# Substitutions in a minibinder against an archaeal [Fe-S]-binding protein

Target, an [Fe-S]-binding protein from Archaea: MAKRLAILDANRCVGCQLCMLACSERLGFAGLNKSAIRVVSTGGVERGFTIIVCRACSDPPCARACPEDALRIREGGGVILIPDRCNGCGHCVEACDLGAIRLDEETQKPIVCVYCGYCADFCPHGVIALQEVGR

Starting minibinder: QFHFRELVKYFFSNLDDKTARLIFRFIKFVVKYGRKNSKKFEEKFTKYMKEVLKNMSPEQAKIFEKVMLVFLFHFKEFRRHFRHRRRFIRRLQ

Backbone model:
């Protein structure tokens, strides 16, 4: 069964961004930039964080929008980037209903979750976990 | 919470890649071993802190201390290890 990130309880998120640090590093980048998972404030100093991450759609609109077939549909849900095919058009960014895909400003290729679960290892409050699709 | 999130973004935006990667190696070590209450943790913590701090300006080191104290505070298992470590960090400078 394919696995993907599940948001177990967004209300426990404290905005520390350790998940983003972990994701960037796993993808080969330093700092917070170019993380496939994002923590954003929805407002207020005390609470209101939203976690944006690919949910491994069974019929991913990002793949349907790609004119170069650079986003292959992964068995069990989600997509796999084939960078050599990507022309940098950004249609996948617009197509994702969750806002989970951004273009890397340097390469103009999408930053796509690789379903590894590494970000969850660094969450101090159990907000996210890697789970099988359908859970 | 909002202030801390923006402080973290600012901090990493102003670091060179080598230093940022070293800081993550330290965070990874703390996350992996911080739930294990061992003397080896204390020894490796000291070694990592010295390595990280020597690559920072005094201004970066002050921000690093604030960021790391907040990170560690969110890990309950680490608070026993780090309540007195503010003095330790200062001594390394």
């Amino acid at each position: 069964m394919a696995k993907r990130l599940a948001i177990l309880d967004a209300n426990r998120c404290v905005g520390c961004q350790l998940c983003m640090l972990a994701c960037s590093e796993r993808l080969g980048f330093a700092g917070l930039n170019k993380s496939a998972i994002r923590v954003v404030s929805t407002g207020g100093v005390e609470r209101g964080f939203t976690i944006i991450v690919c949910r491994a759609c069974s019929d991913p609109p990002c793949a349907r929008a790609c004119p170069e077939d650079a986003l292959r549909i992964r068995e069990g849900g989600g997509v796999i980037l084939i960078p050599d095919r990507c022309n940098g058009c950004g249609h996948c960014v617009e197509a994702c209903d969750l806002g989970a895909i951004r273009l890397d400003e340097e390469t103009q290729k999408p930053i796509v979750c690789v379903y590894c679960g590494y970000c969850a290892d660094f969450c101090p409050h159990g907000v996210i976990a890697l789970q099988e699709v359908g859970r | 919470q909002f202030h801390f999130r923006e402080l973290v973004k600012y901090f990493f935006s102003n670091l060179d890649d080598k230093t940022a990667r070293l800081i993550f190696r330290f965070i990874k070590f703390v996350v992996k071993y911080g739930r294990k209450n061992s003397k080896k943790f204390e020894e490796k913590f000291t070694k990592y802190m010295k390595e990280v701090l020597k690559n920072m300006s005094p201004e970066q080191a002050k921000i690093f201390e604030k960021v790391m104290l907040v990170f560690l505070f969110h890990f309950k298992e680490f608070r026993r290890h780090f309540r007195h470590r503010r003095r330790f960090i200062r001594r390394l400078q």

Every structure and effect on binding here was computed, not measured, and reflects how a structure prediction model judged the interface.

## V31S

The first variant put serine in place of V31, which sat in the binder's second helix against target F122. Predicted affinity was far lower, and the starting design remained the current lead. The variant could not be placed reliably on the target. A small polar side chain may have been a poor partner for the aromatic ring.

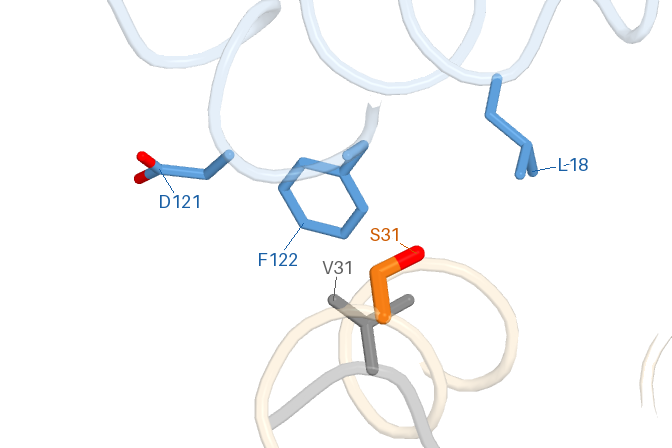
V31S overlaid on the earlier pose near target L18, D121 and F122, with the old side chain gray, the new one orange and target residues blue. In every panel, a dashed line is a polar contact in that particular model; the text counts only contacts that most of the models share.

## R5P+S13T+R91E

In helix 1, binder R5 lay against target Q17 and made a backbone hydrogen bond to it. Binder S13 and R91 had no steady contacts. The modelled interaction got stronger, making this the current lead. P5 kept the hydrogen bond and rested on target F49, while T13 and E91 remained unengaged. Binder K28 gained a salt bridge to target E25. Proline against an aromatic ring was a plausible benefit, though no substitution was tested alone.

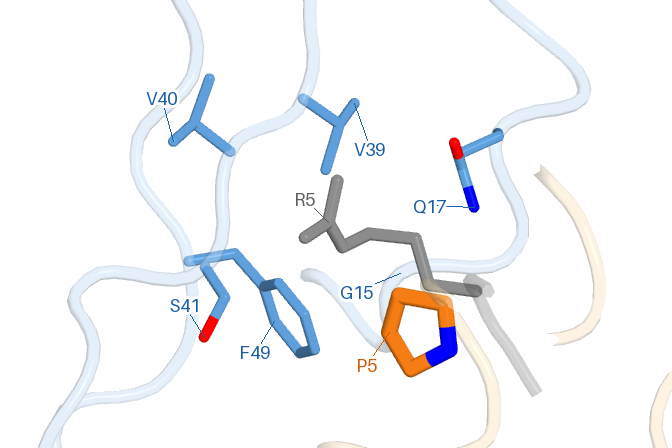
R5P near target Q17, S41 and F49.

## K9N

Asparagine replaced binder K9, a helix 1 residue that only grazed target Q17 and L32. The modelled interaction became much weaker, so lysine stayed. No dependable pose emerged, and such faint original contacts did not explain so large a loss.

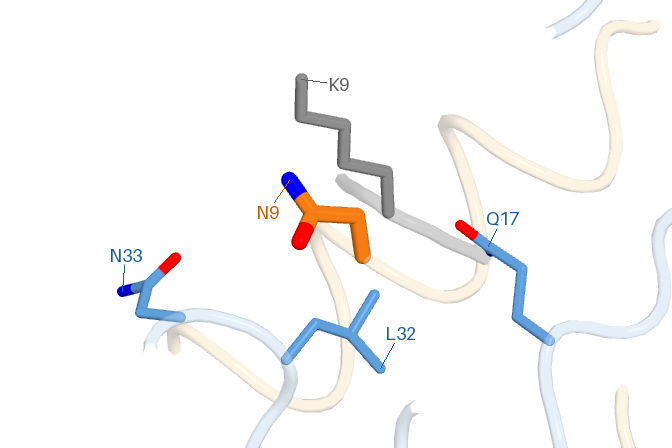
K9N beside target Q17, L32 and N33.

## V8I+A20F+F75V

Binder V8 in helix 1 brushed target C16, Q17 and L32, and binder A20 in helix 2 hardly reached target A30 and G31. The binder's loop residue F75 lay on target L18 and P124. With all three replaced, predicted affinity was higher, and the variant became the current lead.

I8 now pressed on target C16 and Q17, and F20 spread across target L21, E25, A30 and G31. V75 kept the old partners and added target C16. Binder H74 gained a backbone hydrogen bond to target H125, although binder D17 and R21 lost contacts. The larger side chains at 8 and 20 probably filled underused space, but the gain belonged to the set.

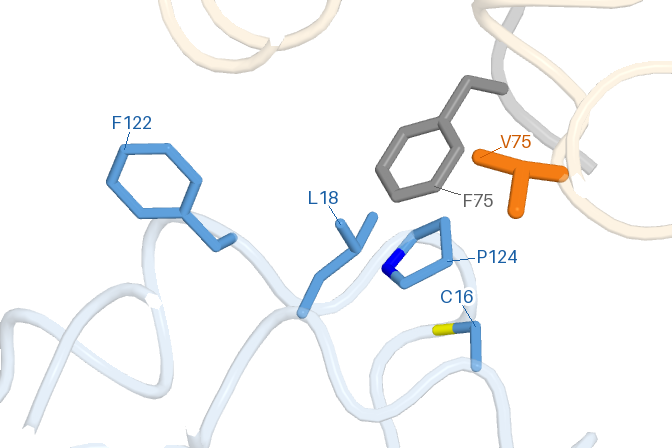
F75V among target C16, L18, F122 and P124.

## F12Y

This substitution added a hydroxyl to binder F12, whose ring reached from helix 1 to target L21 and L32. Predicted affinity fell steeply, and F12 was retained. The model found no convincing pose, perhaps because burying a hydroxyl between leucines strips away its water without offering a hydrogen bond in return.

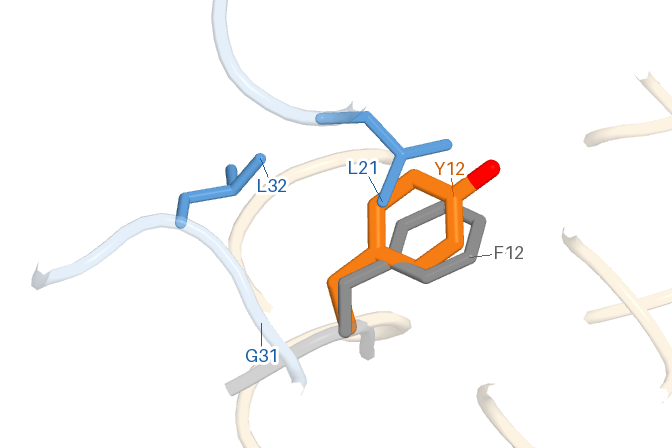
F12Y next to target L21, G31 and L32.

## I27A

Binder I27, which met target L18 from helix 2, was trimmed to alanine. The result was a far weaker modelled interaction, and the variant was dropped. Its position on the target was uncertain. A lone methyl group was probably too short to preserve the hydrophobic contact.

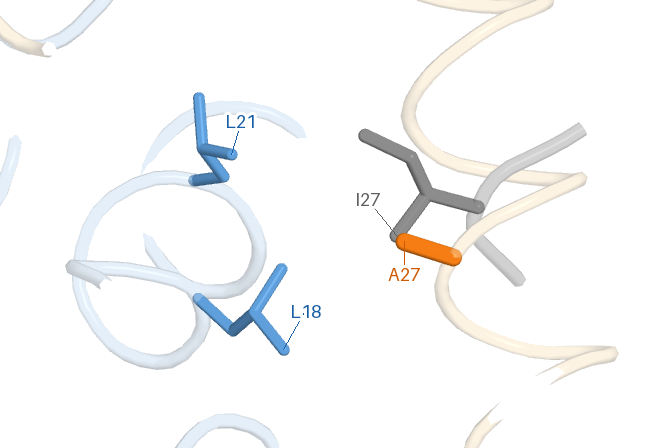
I27A with target L18 and L21.

## F4Y

Binder F4, lying on target V14 and G15 from helix 1, became tyrosine. The modelled interaction strengthened, and Y4 joined the current lead. The ring still touched target V14 and now hydrogen-bonded to its backbone, while binder K76 gained contact with target P124. Unlike at position 12, the added hydroxyl apparently had a polar partner within reach.

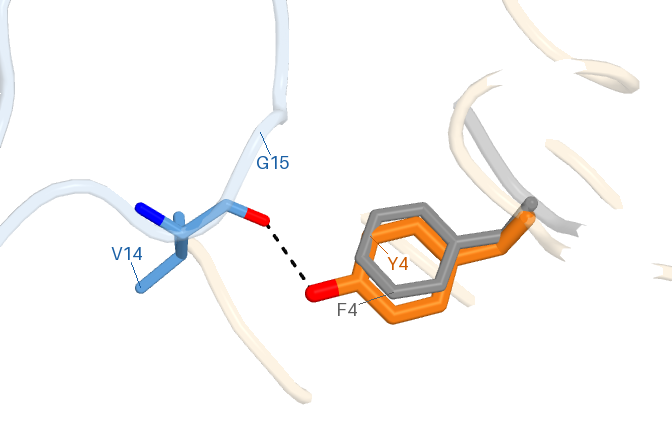
F4Y beside target V14 and G15.

## T13S+D17V+F20A

Binder T13 skimmed target L32 and N33, and binder D17 skimmed target A30, whereas F20 covered target L21, E25, A30 and G31. Replacing all three left predicted affinity much lower and the current lead in place. No reliable complex was obtained. Losing the broad F20 ring was the likeliest cause, though it was not isolated.

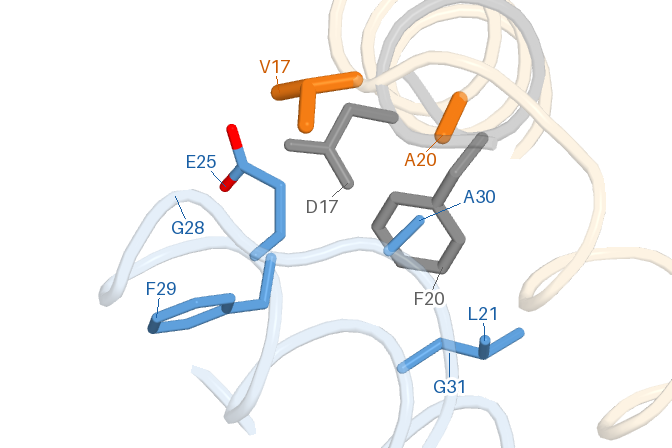
F20A and D17V near target L21, E25, A30 and G31.

## K9N+K28R+V31S

In the current lead, K9 rested on target L32, while K28 and V31 both met target F122. This variant had a much weaker modelled interaction and was set aside. N9 and R28 kept their partners, but S31 lost steady contact, and neighboring binder K32 lost both target F122 and its salt bridge to target D121. K9N and V31S had each been harmful alone, making them the main suspects.

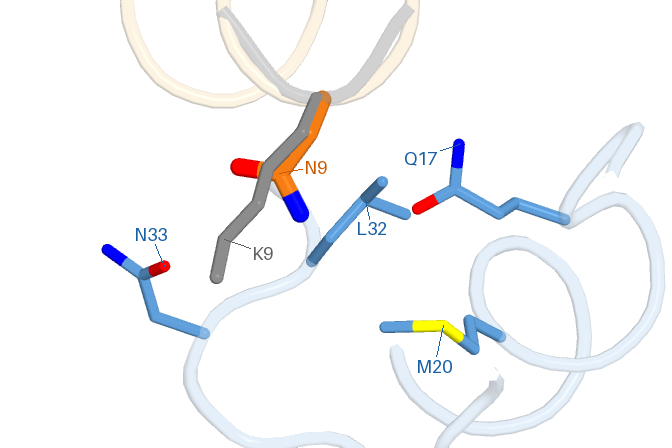
K9N with target Q17, M20, L32 and N33.

## I8Q+F20K+I27Y

Three hydrophobic binder residues became more polar: I8 on target C16 and Q17, F20 on the patch around target L21 and A30, and I27 on target L18. Predicted affinity dropped sharply, so none was kept.

The binder shifted. Q8 hydrogen-bonded to target Q17 and the C16 backbone, and Y27 touched target L18 and L21. However, K20 retained only target A30, and binder Y4 lost its hydrogen bond. The new polar contacts apparently could not repay what was lost.

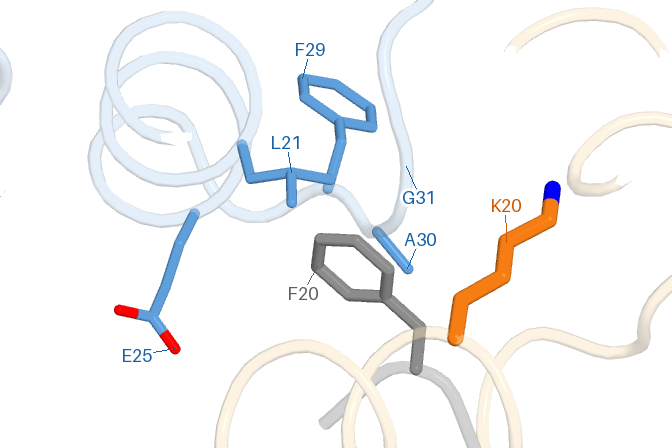
F20K near target L21, E25, A30 and G31.

## I8A+K9R+V31I

Before these substitutions, binder I8 contacted target C16 and Q17, K9 met target L32, and V31 met target F122. The modelled interaction weakened greatly, and the current lead stood. R9 added hydrogen bonds to target Q17 and the V39 backbone, and I31 stayed on target F122. But A8 made only glancing contact, binder I27 left target L18, and binder K32 lost its salt bridge. Again, extra hydrogen bonds seemed a poor trade for close packing.

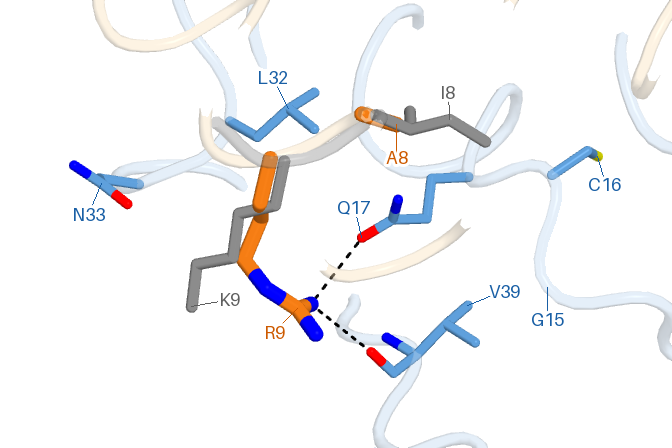
K9R and I8A among target C16, Q17, L32 and V39.

## F24V+I27L+K28R

Along helix 2, binder F24 nestled among target L21, A22, E25, Y118 and F122, with I27 on target L18 and K28 on target F122. Far lower predicted affinity ruled this variant out. V24 reached only target E25 and F122, and binder I8 lost its packing. L27 kept its partner, while R28 added target Y118 and a salt bridge to target D121. Removing the large ring probably outweighed those additions.

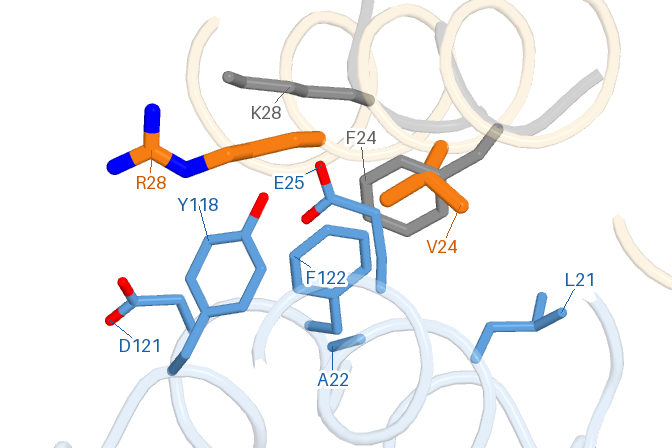
F24V and K28R facing target L21, E25, Y118, D121 and F122.

## D17S+V31D+K76Y

Binder D17 lightly touched target A30, and V31 lay on target F122. Binder K76, in helix 5, leaned on target P124 and hydrogen-bonded to its backbone. Predicted affinity was about the same, and the current lead was kept.

S17 remained marginal, D31 only brushed target D121, and Y76 settled against target L18 and P124. Binder V75 gained a backbone hydrogen bond to target H125. These gains may have offset lost contacts at binder positions 31 and 32, so V31 was not indispensable in every setting.

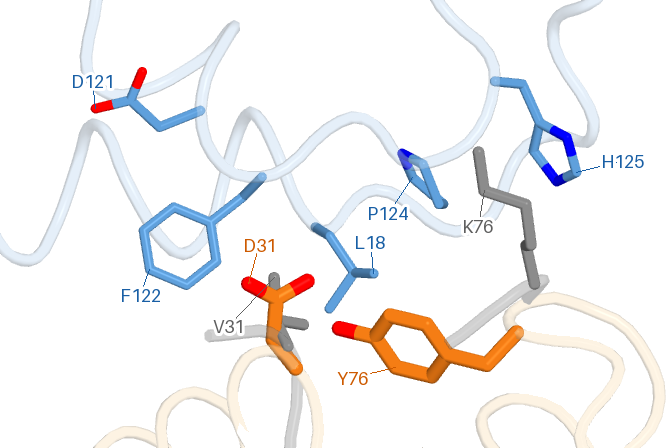
K76Y and V31D near target L18, D121, F122 and P124.

## K28E+V31L+K32S

Binder K28, V31 and K32 all touched target F122 from helix 2, and K32 also formed a salt bridge with target D121. The modelled interaction was much weaker, and the substitutions were discarded. The pose moved, leaving none of the new residues in steady contact. Removing two positive charges and adding a negative one probably suited the target's acidic E25 and D121 poorly.

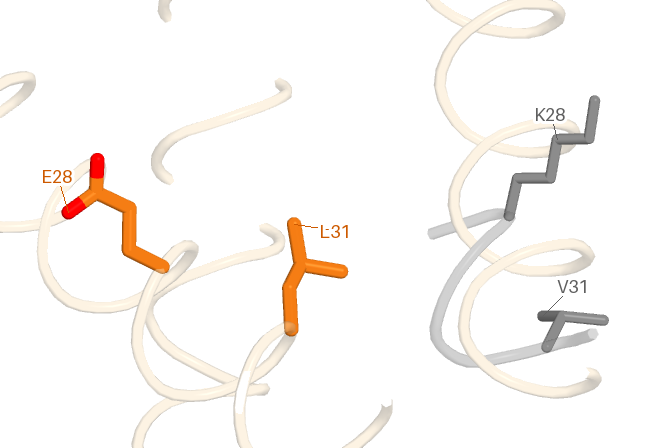
V31L and K28E, with the old binder laid onto the new pose and no target residue close enough to draw.

## F20A+F24L+T46V

Binder F20 and F24 shared target L21 and E25, with F24 extending to target Y118 and F122. Binder T46, in helix 3, had no steady contact. Predicted affinity came out far lower, leaving the current lead unchanged. No trustworthy pose remained, plausibly because both rings had been removed from the binding face of helix 2.

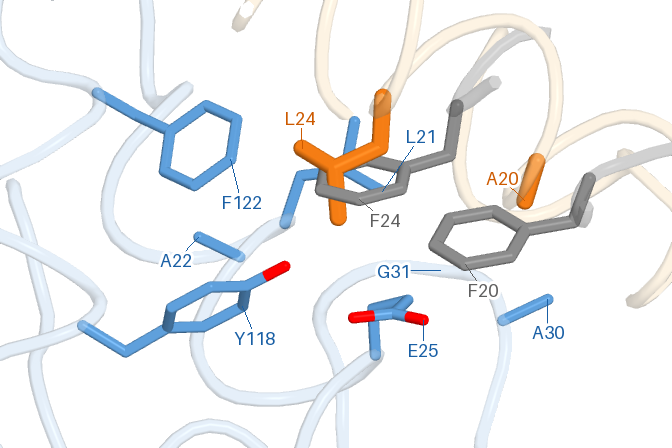
F24L and F20A with target L21, E25, A30, Y118 and F122.

## Y4H+F24L+V31I

This variant altered binder Y4, hydrogen-bonded to target V14, along with F24 and V31, which both contacted target F122. It was rejected for a much weaker modelled interaction. With no clear pose, the cause was uncertain, although leucine may have been unable to cover the surface that F24 spanned.

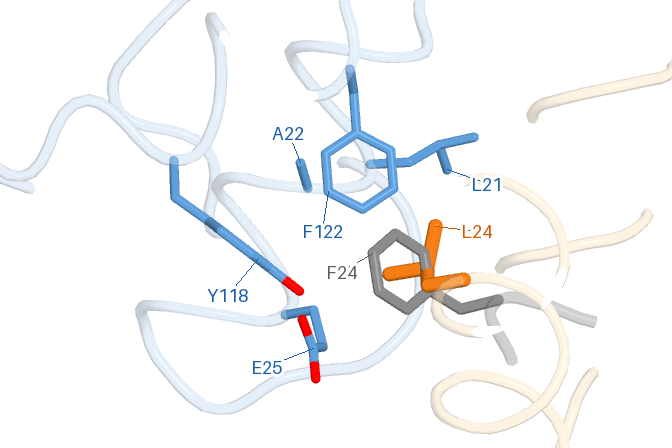
F24L among target L21, A22, E25, Y118 and F122.

## K28R

Binder K28, resting on target F122, was now changed to arginine alone. The modelled interaction was essentially unchanged, and lysine stayed. R28 touched the same ring, suggesting that either long, positive side chain could serve. This also pointed to its companion substitutions as the source of the earlier losses.

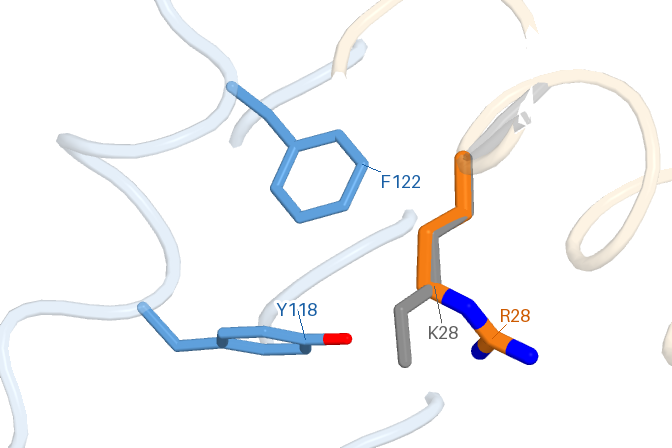
K28R beside target Y118 and F122.

## F12L+F20Q+F71L

Three binder rings were replaced: F12 on target L21 and L32, F20 on the patch around target A30, and F71, in helix 4, on target C16 and L18. Predicted affinity was greatly reduced, so all three rings were retained. The binder had no well-defined placement. Lost hydrophobic surface was a likely reason, though individual effects could not be separated.

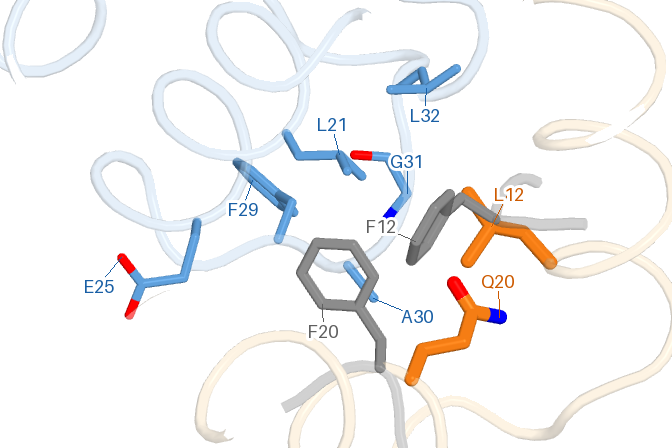
F20Q and F12L near target L21, E25, A30 and L32.

## I8M

Methionine replaced binder I8, which sat against target C16 and Q17. The modelled interaction got far weaker, and isoleucine stayed. M8 only grazed the target, and binder K9, I27 and K32 lost contacts too. Since both side chains are hydrophobic, isoleucine's compact, branched shape probably mattered.

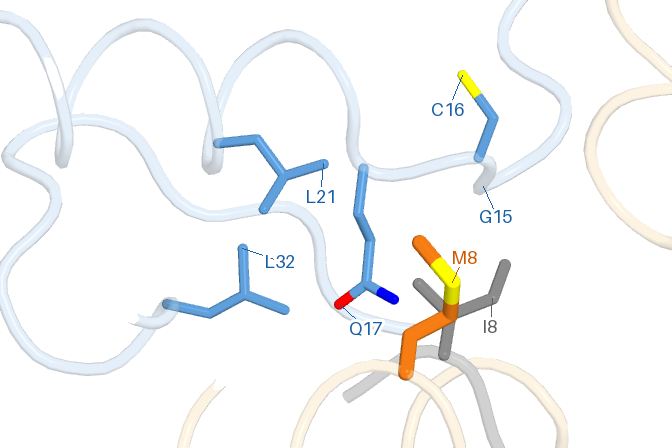
I8M with target C16, Q17 and L32.

## The final design

The best design carried F4Y+R5P+V8I+S13T+A20F+F75V+R91E. Its predicted affinity was far higher than the starting design's, and its interface was modelled with confidence.

Final sequence: QFHYPELIKYFFTNLDDKTFRLIFRFIKFVVKYGRKNSKKFEEKFTKYMKEVLKNMSPEQAKIFEKVMLVFLFHVKEFRRHFRHRRRFIRELQ

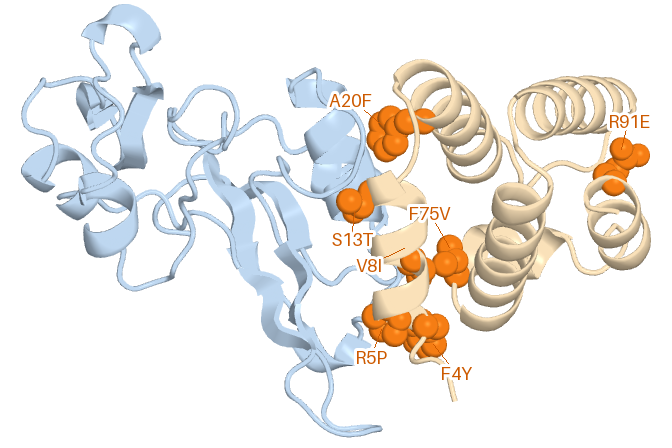
The whole final complex, with the target pale blue, the binder pale orange and side chains that differ from the start as orange spheres.

## What this target wants from a binder

The predictions favored a broad hydrophobic face. Binder F12, F20 and F24 surrounded target L21, with F24 also reaching target Y118 and F122. Binder I27, F71 and V75 covered target L18, and a branched I8 fitted against target C16 and Q17.

Around that face, the favored design used Y4 to hydrogen-bond to the target V14 backbone, P5 to meet target Q17 and F49, and H74 and K76 to engage the target's P124 and H125 loop. Near target D121 and F122, it paired hydrophobic V31 with positive K32 and either lysine or arginine at 28.

The predictions argued against a hydroxyl on binder F12, alanine at 27, methionine at 8, asparagine at 9 and serine at 31. Combined substitutions also cautioned against losing the rings at 20 and 24 or the positive charges at 28 and 32. New hydrogen bonds accompanied higher predicted affinity when the main packing survived, but did not rescue variants that gave it up.